A binder for this site has to cover exposed aromatic and aliphatic side chains while also satisfying the many carboxylates around them. Greasy surfaces gain from being buried, whereas charged groups need either water or a partner. The target is a putative addiction module antidote protein from Moraxella, and the binder is a 93-residue miniprotein. All structures and binding outcomes here are computed predictions, not measurements.

Target sequence: MKTPTEFNVFDYFDTDDEILDYLNDCYNDADERLFVSAIGHLMKKKGVAEVSRLTGLNRESLYKTINGTTSPSWDTMMRILKALDIGFTIKFNQHDACHAYNA

Starting binder: DIEEEISPTESNGETTLMRITSSSGNTVELIVRDGELFLRISYGDDEDEYWFSFGSGYYDEIEEENISRFFKRTKRFLRRLANVFKKILRRLQ

This is the structural model for those sequences.
């Protein structure tokens, strides 16, 4: 099995606000896969074994989820987010009128 | 002073999507090679390369014929990543 040295963006954030800004940017991107990838990197930083313990999901299932072998179920994603101490607030999207200003 | 180049440039079997260069000449590059994404850090006479993992949605898109489409779809993400590259360069000072 290949085990190259992997880059983890979260190693370079100094504050919680930087982490949250990055996660929110990924979540709000048109490409929904960016958020799943970001959660995968954050899980690797916390430790996959620890997330496995907190979620009750085995390590193989966690790796399949973050490597994109399977799409995560809502239940799986919420368990992972809770293990990472990530919560979110439901809001209506803003209908940003200024998006048409320069179009 | 930091120089940014965020555009695909092909050379020697690699496509560089982004290069951030410090005033001292150190660089951090995001590279596509053989359908995989790498981060290359050059400082002094040293060069380190890291695998940049991503979900299945990116695996097929970074193949050679799809790189232009990949770049266009991820340009906003690449700009966010450029800020991380700047932090890497600052730590090398």
């Amino acid at each position: 099995m290949k085990t190259p040295t992997e880059f983890n963006v979260f190693d370079y954030f100094d504050t919680d606000d930087e982490i949250l800004d990055y996660l929110n940017d990924c979540y709000n991107d048109a490409d929904e896969r960016l958020f799943v990838s970001a959660i995968g990197h954050l899980m690797k930083k916390k430790g996959v074994a620890e997330v496995s313990r907190l979620t009750g999901l085995n390590r193989e299932s966690l790796y399949k989820t973050i490597n994109g072998t399977t799409s995560p179920s809502w239940d799986t994603m919420m368990r992972i987010l809770k293990a990472l101490d990530i919560g979110f607030t439901i809001k209506f999207n803003q209908h940003d009128a200024c998006h048409a200003y320069n179009a | 002073d930091i120089e940014e180049e965020i555009s695909p440039t092909e050379s020697n079997g690699e496509t560089t999507l982004m290069r951030i260069t410090s005033s001292s000449g150190n660089t951090v590059e995001l590279i596509v090679r053989d359908g995989e994404l790498f981060l290359r850090i050059s400082y002094g006479d040293d060069e380190d390369e890291y695998w940049f993992s991503f979900g299945s949605g990116y695996y097929d898109e970074i193949e050679e014929e799809n790189i232009s489409r990949f770049f266009k779809r991820t340009k906003r993400f690449l700009r966010r990543l450029a800020n991380v590259f700047k932090k890497i360069l600052r730590r090398l000072q």

In the starting design, a binder strand runs alongside the target's N-terminal segment, with the backbone of binder Trp51 hydrogen-bonded to target Thr5 and Phe7. The loop that follows reaches target Asp31, Arg33 and Asn67. A binder helix then lays Phe77, Val84 and Ile88 against hydrophobic target residues, while its Arg76, Arg80, Lys87 and Arg91 form salt bridges with acidic ones. Each variant makes one substitution in the running best, which at first is this design.

## Gly55 to Pro

Changing binder Gly55 to Pro makes the modelled interaction weaker, so the starting design remains the running best. The glycine sits in the loop just after the strand and only grazes target Ser37, Ile66 and Asn67. Proline rests against target His41, and the binder shifts: its Ser53 now pairs with the backbone of target Thr5 and Phe7, while its Tyr50 loses contact with both. Proline restricts the backbone far more than glycine does, which may force an awkward shape on this loop.

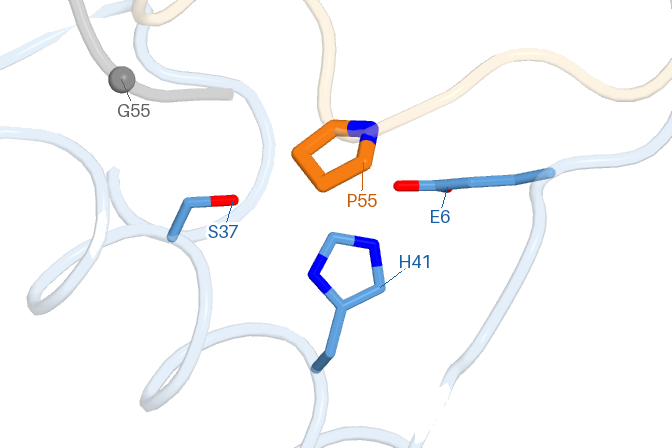
Binder Gly55 to Pro near target Glu6, Ser37 and His41, with the old binder laid onto the new pose, the old residue gray, the new one orange and target residues blue. The close-ups each come from a single predicted structure, whose polar contacts are dashed; some don't hold up in repeat predictions, and the text doesn't count them.

## Trp51 to Phe

With Trp51 to Phe in the binder strand, predicted affinity stays about the same, and the substitution is not kept. The smaller ring gives up tryptophan's packing against target Pro4 and Glu6, but the backbone hydrogen bonds to target Thr5 and Phe7 survive. This suggests that the large indole adds little overall.

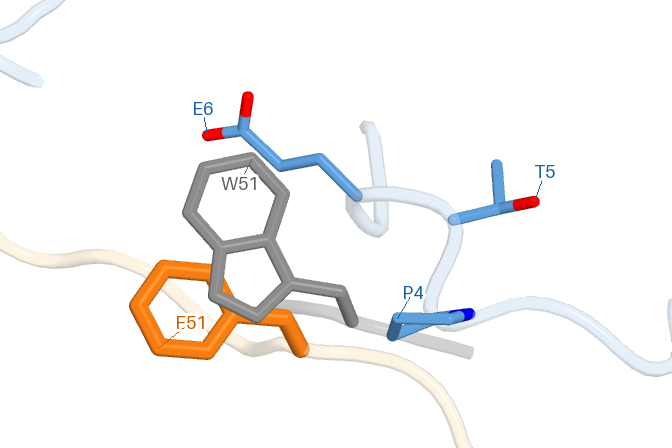
Binder Trp51 to Phe, with target Pro4, Thr5 and Glu6.

## Tyr50 to Phe

The calculation is essentially indifferent to binder Tyr50 to Phe, and the running best stands. At this strand position, either ring lies against target Thr5 and Phe7. Tyrosine's hydroxyl has no hydrogen-bond partner on the target, which probably explains why removing it matters so little.

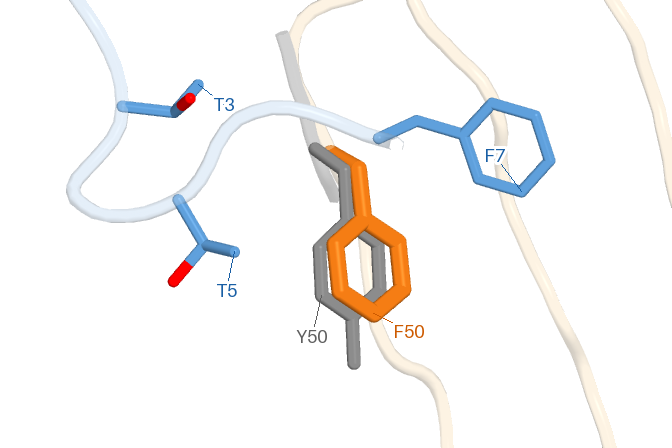
Binder Tyr50 to Phe beside target Thr3, Thr5 and Phe7.

## Gly55 to His

Back in the binder loop, Gly55 to His leaves the design about as likely to bind, by the model, so glycine stays. Histidine only brushes target Arg33 and Asn67, and elsewhere binder Tyr58 loses its hydrogen bond to target Asp31. There is apparently room for a large side chain here, which points to backbone geometry as a likelier cause than bulk for proline's effect.

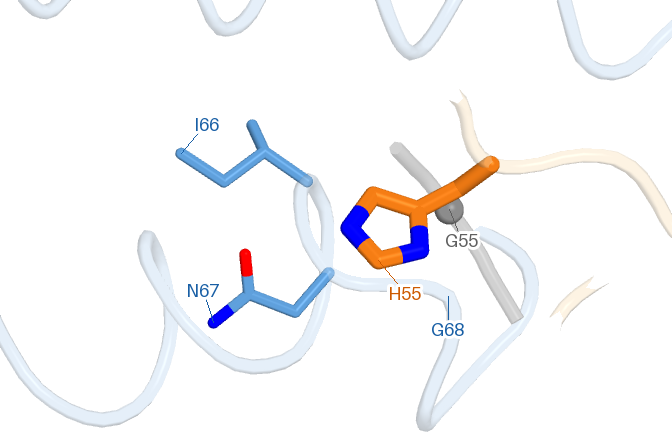
Binder Gly55 to His, shown with target Ile66, Asn67 and Gly68.

## Phe52 to Leu

Substituting Phe52 to Leu on the binder strand has no clear effect on the modelled interaction and is not carried forward. Leucine meets target Phe7, just as phenylalanine does. In this pose, an aliphatic side chain seems to serve as well as an aromatic one against the target's ring.

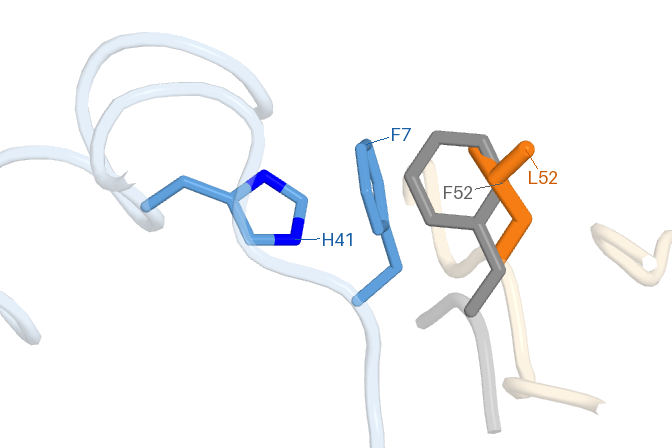
Binder Phe52 to Leu, with target Phe7 and His41.

## Phe52 to Asn

Binder Phe52 to Asn also leaves predicted affinity roughly level, and the running best keeps phenylalanine. Although small and polar, asparagine still touches target Phe7. Binder Phe54 comes into contact with that ring as binder Tyr50 leaves it, and binder Arg73 gains a backbone hydrogen bond with target Ala30. These adjustments may make up for the lost hydrophobic surface.

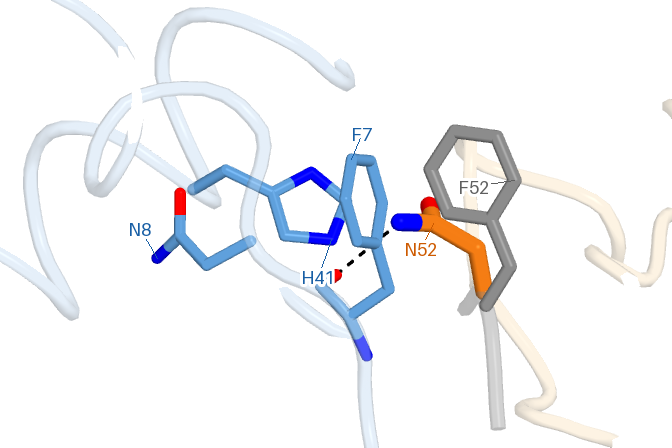
Binder Phe52 to Asn near target Phe7, Asn8 and His41.

## Lys87 to Phe

On the binder helix, Lys87 to Phe is strongly disfavored by the calculation and is dropped. Lysine lies against target Tyr12 and forms salt bridges with target Asp14 and Glu18, a setting that suits its hydrocarbon stem and charged tip. With phenylalanine, the model cannot place the binder reliably, so there are no new contacts to interpret. A reasonable inference is that this acidic patch needs a positive partner, which a bulky neutral ring cannot supply.

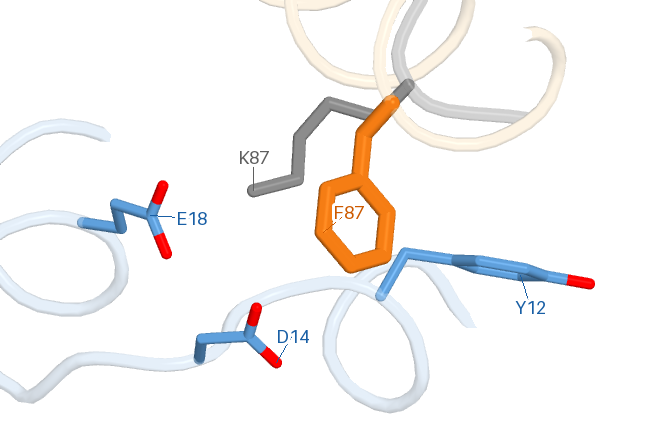
Binder Lys87 to Phe, with target Tyr12, Asp14 and Glu18.

## Phe77 to Met

Predicted affinity hardly moves when binder Phe77 changes to Met, so the starting design is still the running best. Methionine preserves this helix position's contacts with target Tyr22 and Leu34 and also reaches target Cys26. Elsewhere, hydrogen bonds from binder Ser53 to target His41 and from binder Arg80 to target Asp25 disappear. The patch appears to accept a flexible hydrophobic chain about as readily as a ring.

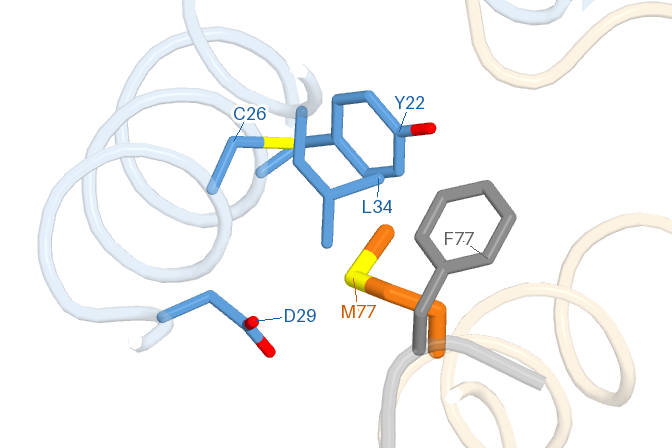
Binder Phe77 to Met among target Tyr22, Cys26, Asp29 and Leu34.

## Trp51 to Glu

With binder Trp51 to Glu, the modelled interaction gets stronger, and this variant becomes the running best. Tryptophan lay against target Pro4 and Glu6, whereas glutamate hardly reaches target Pro4 and Thr5. The strand slides along its partner, so that binder Ser53 takes over the backbone pairing with target Thr5 and Phe7. Binder Phe52 now touches both of those residues, and binder Tyr50 lets go of them.

The benefit therefore looks indirect. Glutamate is comfortable in water and may release the strand from an alignment that both tryptophan and phenylalanine support. The new alignment cannot be the whole explanation, however, because Gly55 to Pro produces a similar pairing with lower predicted affinity.

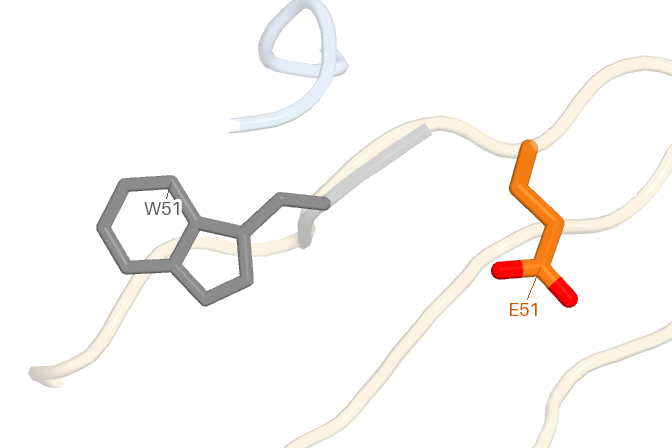
Binder Trp51 to Glu, with the old binder laid onto the new pose and no target residue close enough to draw.

## Ile88 to Val

Added to the Glu51 design, binder Ile88 to Val is neither favored nor disfavored by the calculation, and isoleucine stays. From the helix, isoleucine contacts target Tyr12, while valine contacts both Tyr12 and Phe7 of the target. Binder Lys87 also settles against target Tyr12. The two side chains are hydrophobic and beta-branched, and small adjustments seem to absorb the loss of a carbon here.

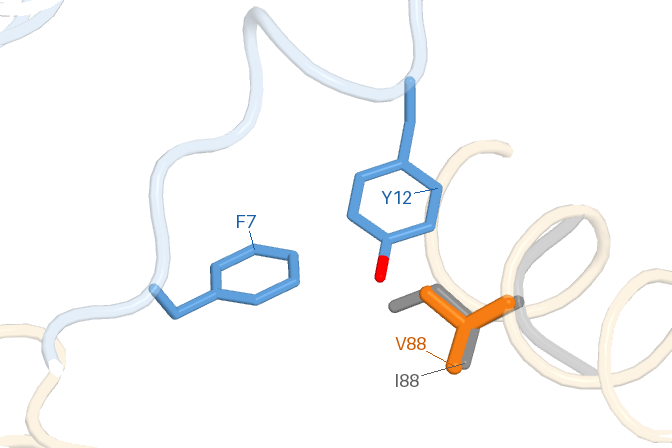
Binder Ile88 to Val beside target Phe7 and Tyr12.

## Phe52 to Val

Predicted affinity decreases with binder Phe52 to Val, and the substitution is discarded. Phenylalanine spans target Thr5 and Phe7, but valine reaches only Phe7. The strand slips back, with binder Glu51 replacing Ser53 in the backbone pairing, and binder Phe54 loses contact with target Phe7.

Leucine and asparagine were tolerated at this position, but in the design that still had Trp51. The phenyl ring may matter more once the strand has moved, although valine's branched shape could also be responsible.

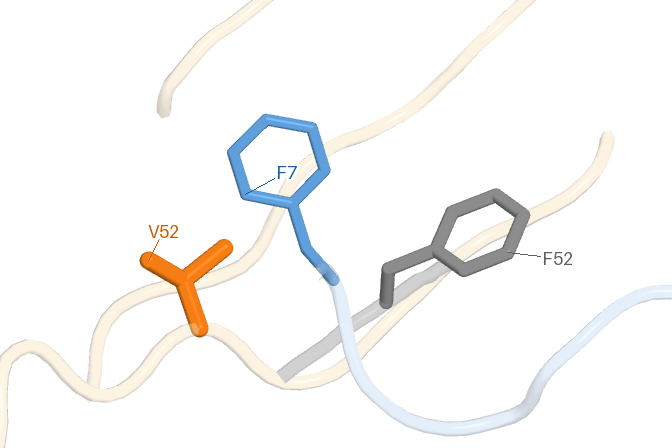
Binder Phe52 to Val next to target Phe7, with the old binder laid onto the new pose.

## Leu81 to Ile

Binder Leu81 to Ile leaves the modelled interaction much as it was, and leucine is retained. From its place on the helix, leucine only skims target Phe7 and Val9, and isoleucine is similarly loose against target Val9 and Tyr22. Rearranging the same atoms at such a light contact would be expected to do little.

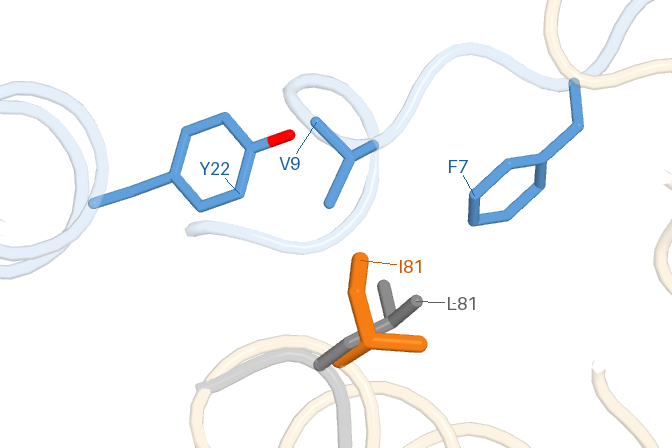
Binder Leu81 to Ile, with target Phe7, Val9 and Tyr22.

## Arg76 to Val

Changing Arg76 to Val in the binder helix makes the design less likely to bind, by the model, so arginine stays. Arginine extends along target Asp25, Asn28 and Asp29, hydrogen-bonding to the backbone of Asn28 and forming a salt bridge with Asp29. Valine still touches both aspartates and keeps the hydrogen bond from its own backbone to target Asp29, but its side chain can make no polar interactions. The likely cost is that a nonpolar group now faces acidic residues that previously had a countercharge.

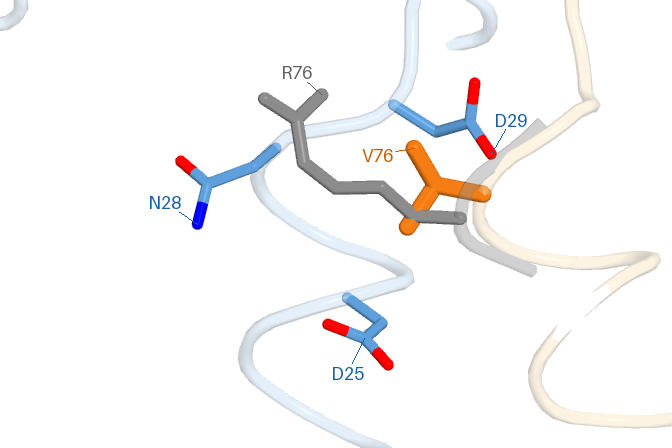
Binder Arg76 to Val facing target Asp25, Asn28 and Asp29.

## Ser56 to Glu

The calculation favors Ser56 to Glu in the binder loop, and it joins Glu51 in the running best. Serine hydrogen-bonds to the backbone of target Asn67. The longer glutamate lies against that asparagine and hydrogen-bonds to it, a natural pairing of a carboxylate with an amide. Nearby, binder Tyr58 gives up its packing against target Ser37, rests on target Asp31 and Arg33, and gains a hydrogen bond to Asp31. Both the direct contact and the resettled loop may contribute.

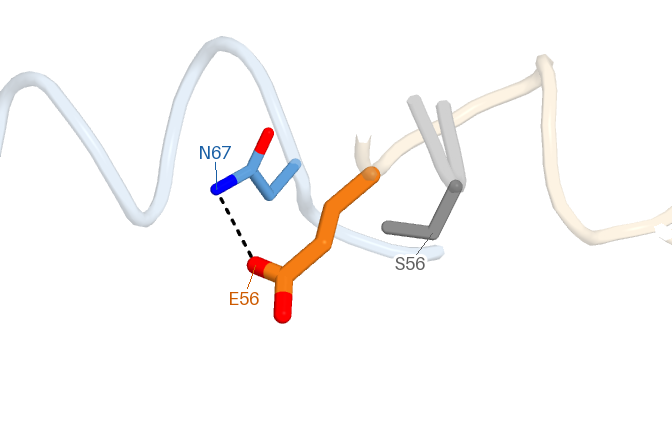
Binder Ser56 to Glu, with target Asn67.

## Ile88 to Val alongside Glu56

With Glu56 now in the binder, Ile88 to Val weakens the modelled interaction and is not kept. Locally, the change looks as it did before: valine touches target Phe7 as well as Tyr12. This time, though, binder Glu56 loses its hydrogen bond to target Asn67, and binder Tyr58 leaves target Asp31 for target Val36 and Gly68. The cost may lie in that loop, though the contacts do not show how the helix substitution disturbs it. A substitution that is neutral in one design need not be neutral in a close relative.

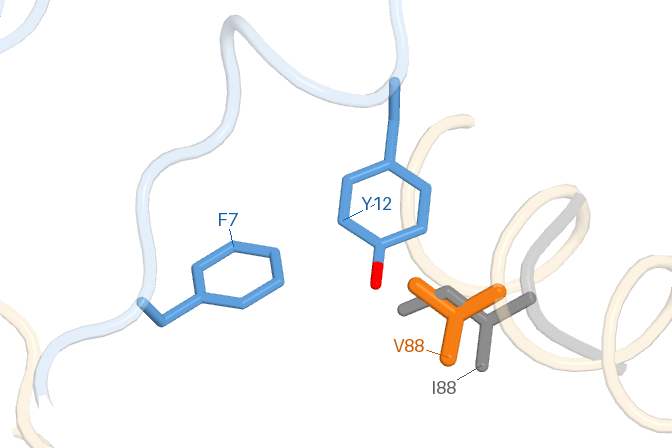
Binder Ile88 to Val in the Glu56 design, with target Phe7 and Tyr12.

## Thr74 to Tyr

Predicted affinity decreases sharply with binder Thr74 to Tyr, and threonine is retained. Threonine sits on the helix against target Leu34. Tyrosine keeps that contact and adds packing and a hydrogen bond with target Asp31, but binder Tyr58 loses those same interactions with Asp31. The backbone of binder Phe54 also loses its hydrogen bond to target His41. The large new ring probably displaces Tyr58 and unsettles the loop, and a new salt bridge between binder Asp60 and target Arg33 does not compensate.

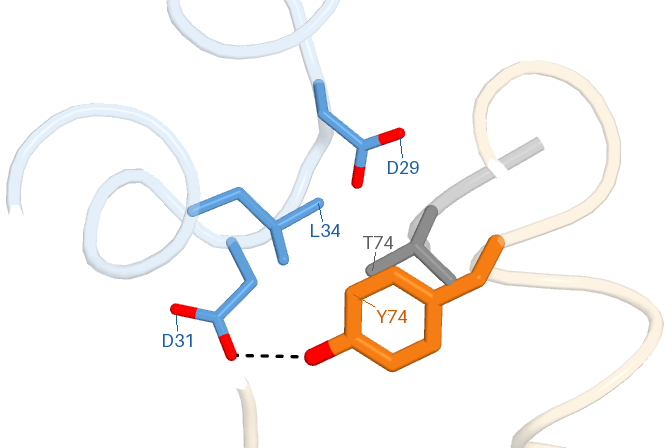
Binder Thr74 to Tyr near target Asp29, Asp31 and Leu34.

## The overall best and what the predictions favor

The best design carries Trp51 to Glu and Ser56 to Glu, and by the model it is far more likely to bind than the starting design, with a confidently predicted interface.

Final binder: DIEEEISPTESNGETTLMRITSSSGNTVELIVRDGELFLRISYGDDEDEYEFSFGEGYYDEIEEENISRFFKRTKRFLRRLANVFKKILRRLQ

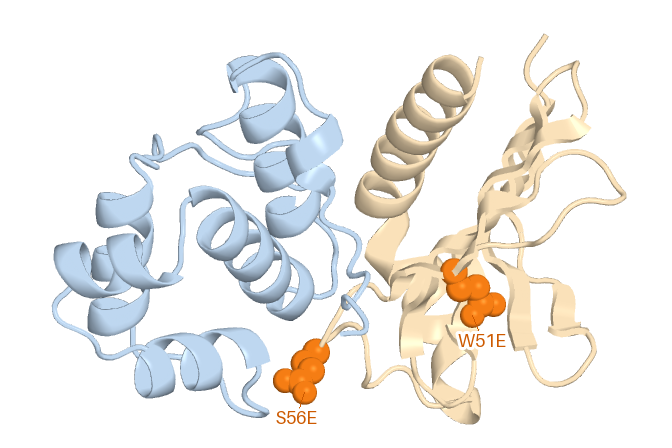
The whole final complex, with the target pale blue, the binder pale orange and the changed side chains, Glu51 and Glu56, as orange spheres.

Along the target's N-terminal segment, the predictions favor a binder strand paired through Ser53 with target Thr5 and Phe7. In that arrangement, binder position 52 does better with phenylalanine than valine, and position 51 is favored as a glutamate that scarcely meets the target. In the binder loop, they favor glutamate at 56 to engage target Asn67, with room for binder Tyr58 to reach target Asp31.

On the binder helix, the favored pattern is hydrophobic packing flanked by positive charge. Position 77 accepts phenylalanine or methionine against target Tyr22 and Leu34, and isoleucine is the safer choice at binder position 88, against target Tyr12. Long, positive side chains are favored at binder position 76, facing target Asp29, and especially at 87, facing target Asp14 and Glu18. Binder Val84, Arg80 and Arg91 fit the same pattern, though no variant tests them.

The predictions argue against replacing binder Arg76 or Lys87 with a hydrophobic residue, stiffening the binder loop with proline at 55, or putting a bulky ring at binder position 74, where a new contact can come at a neighbor's expense.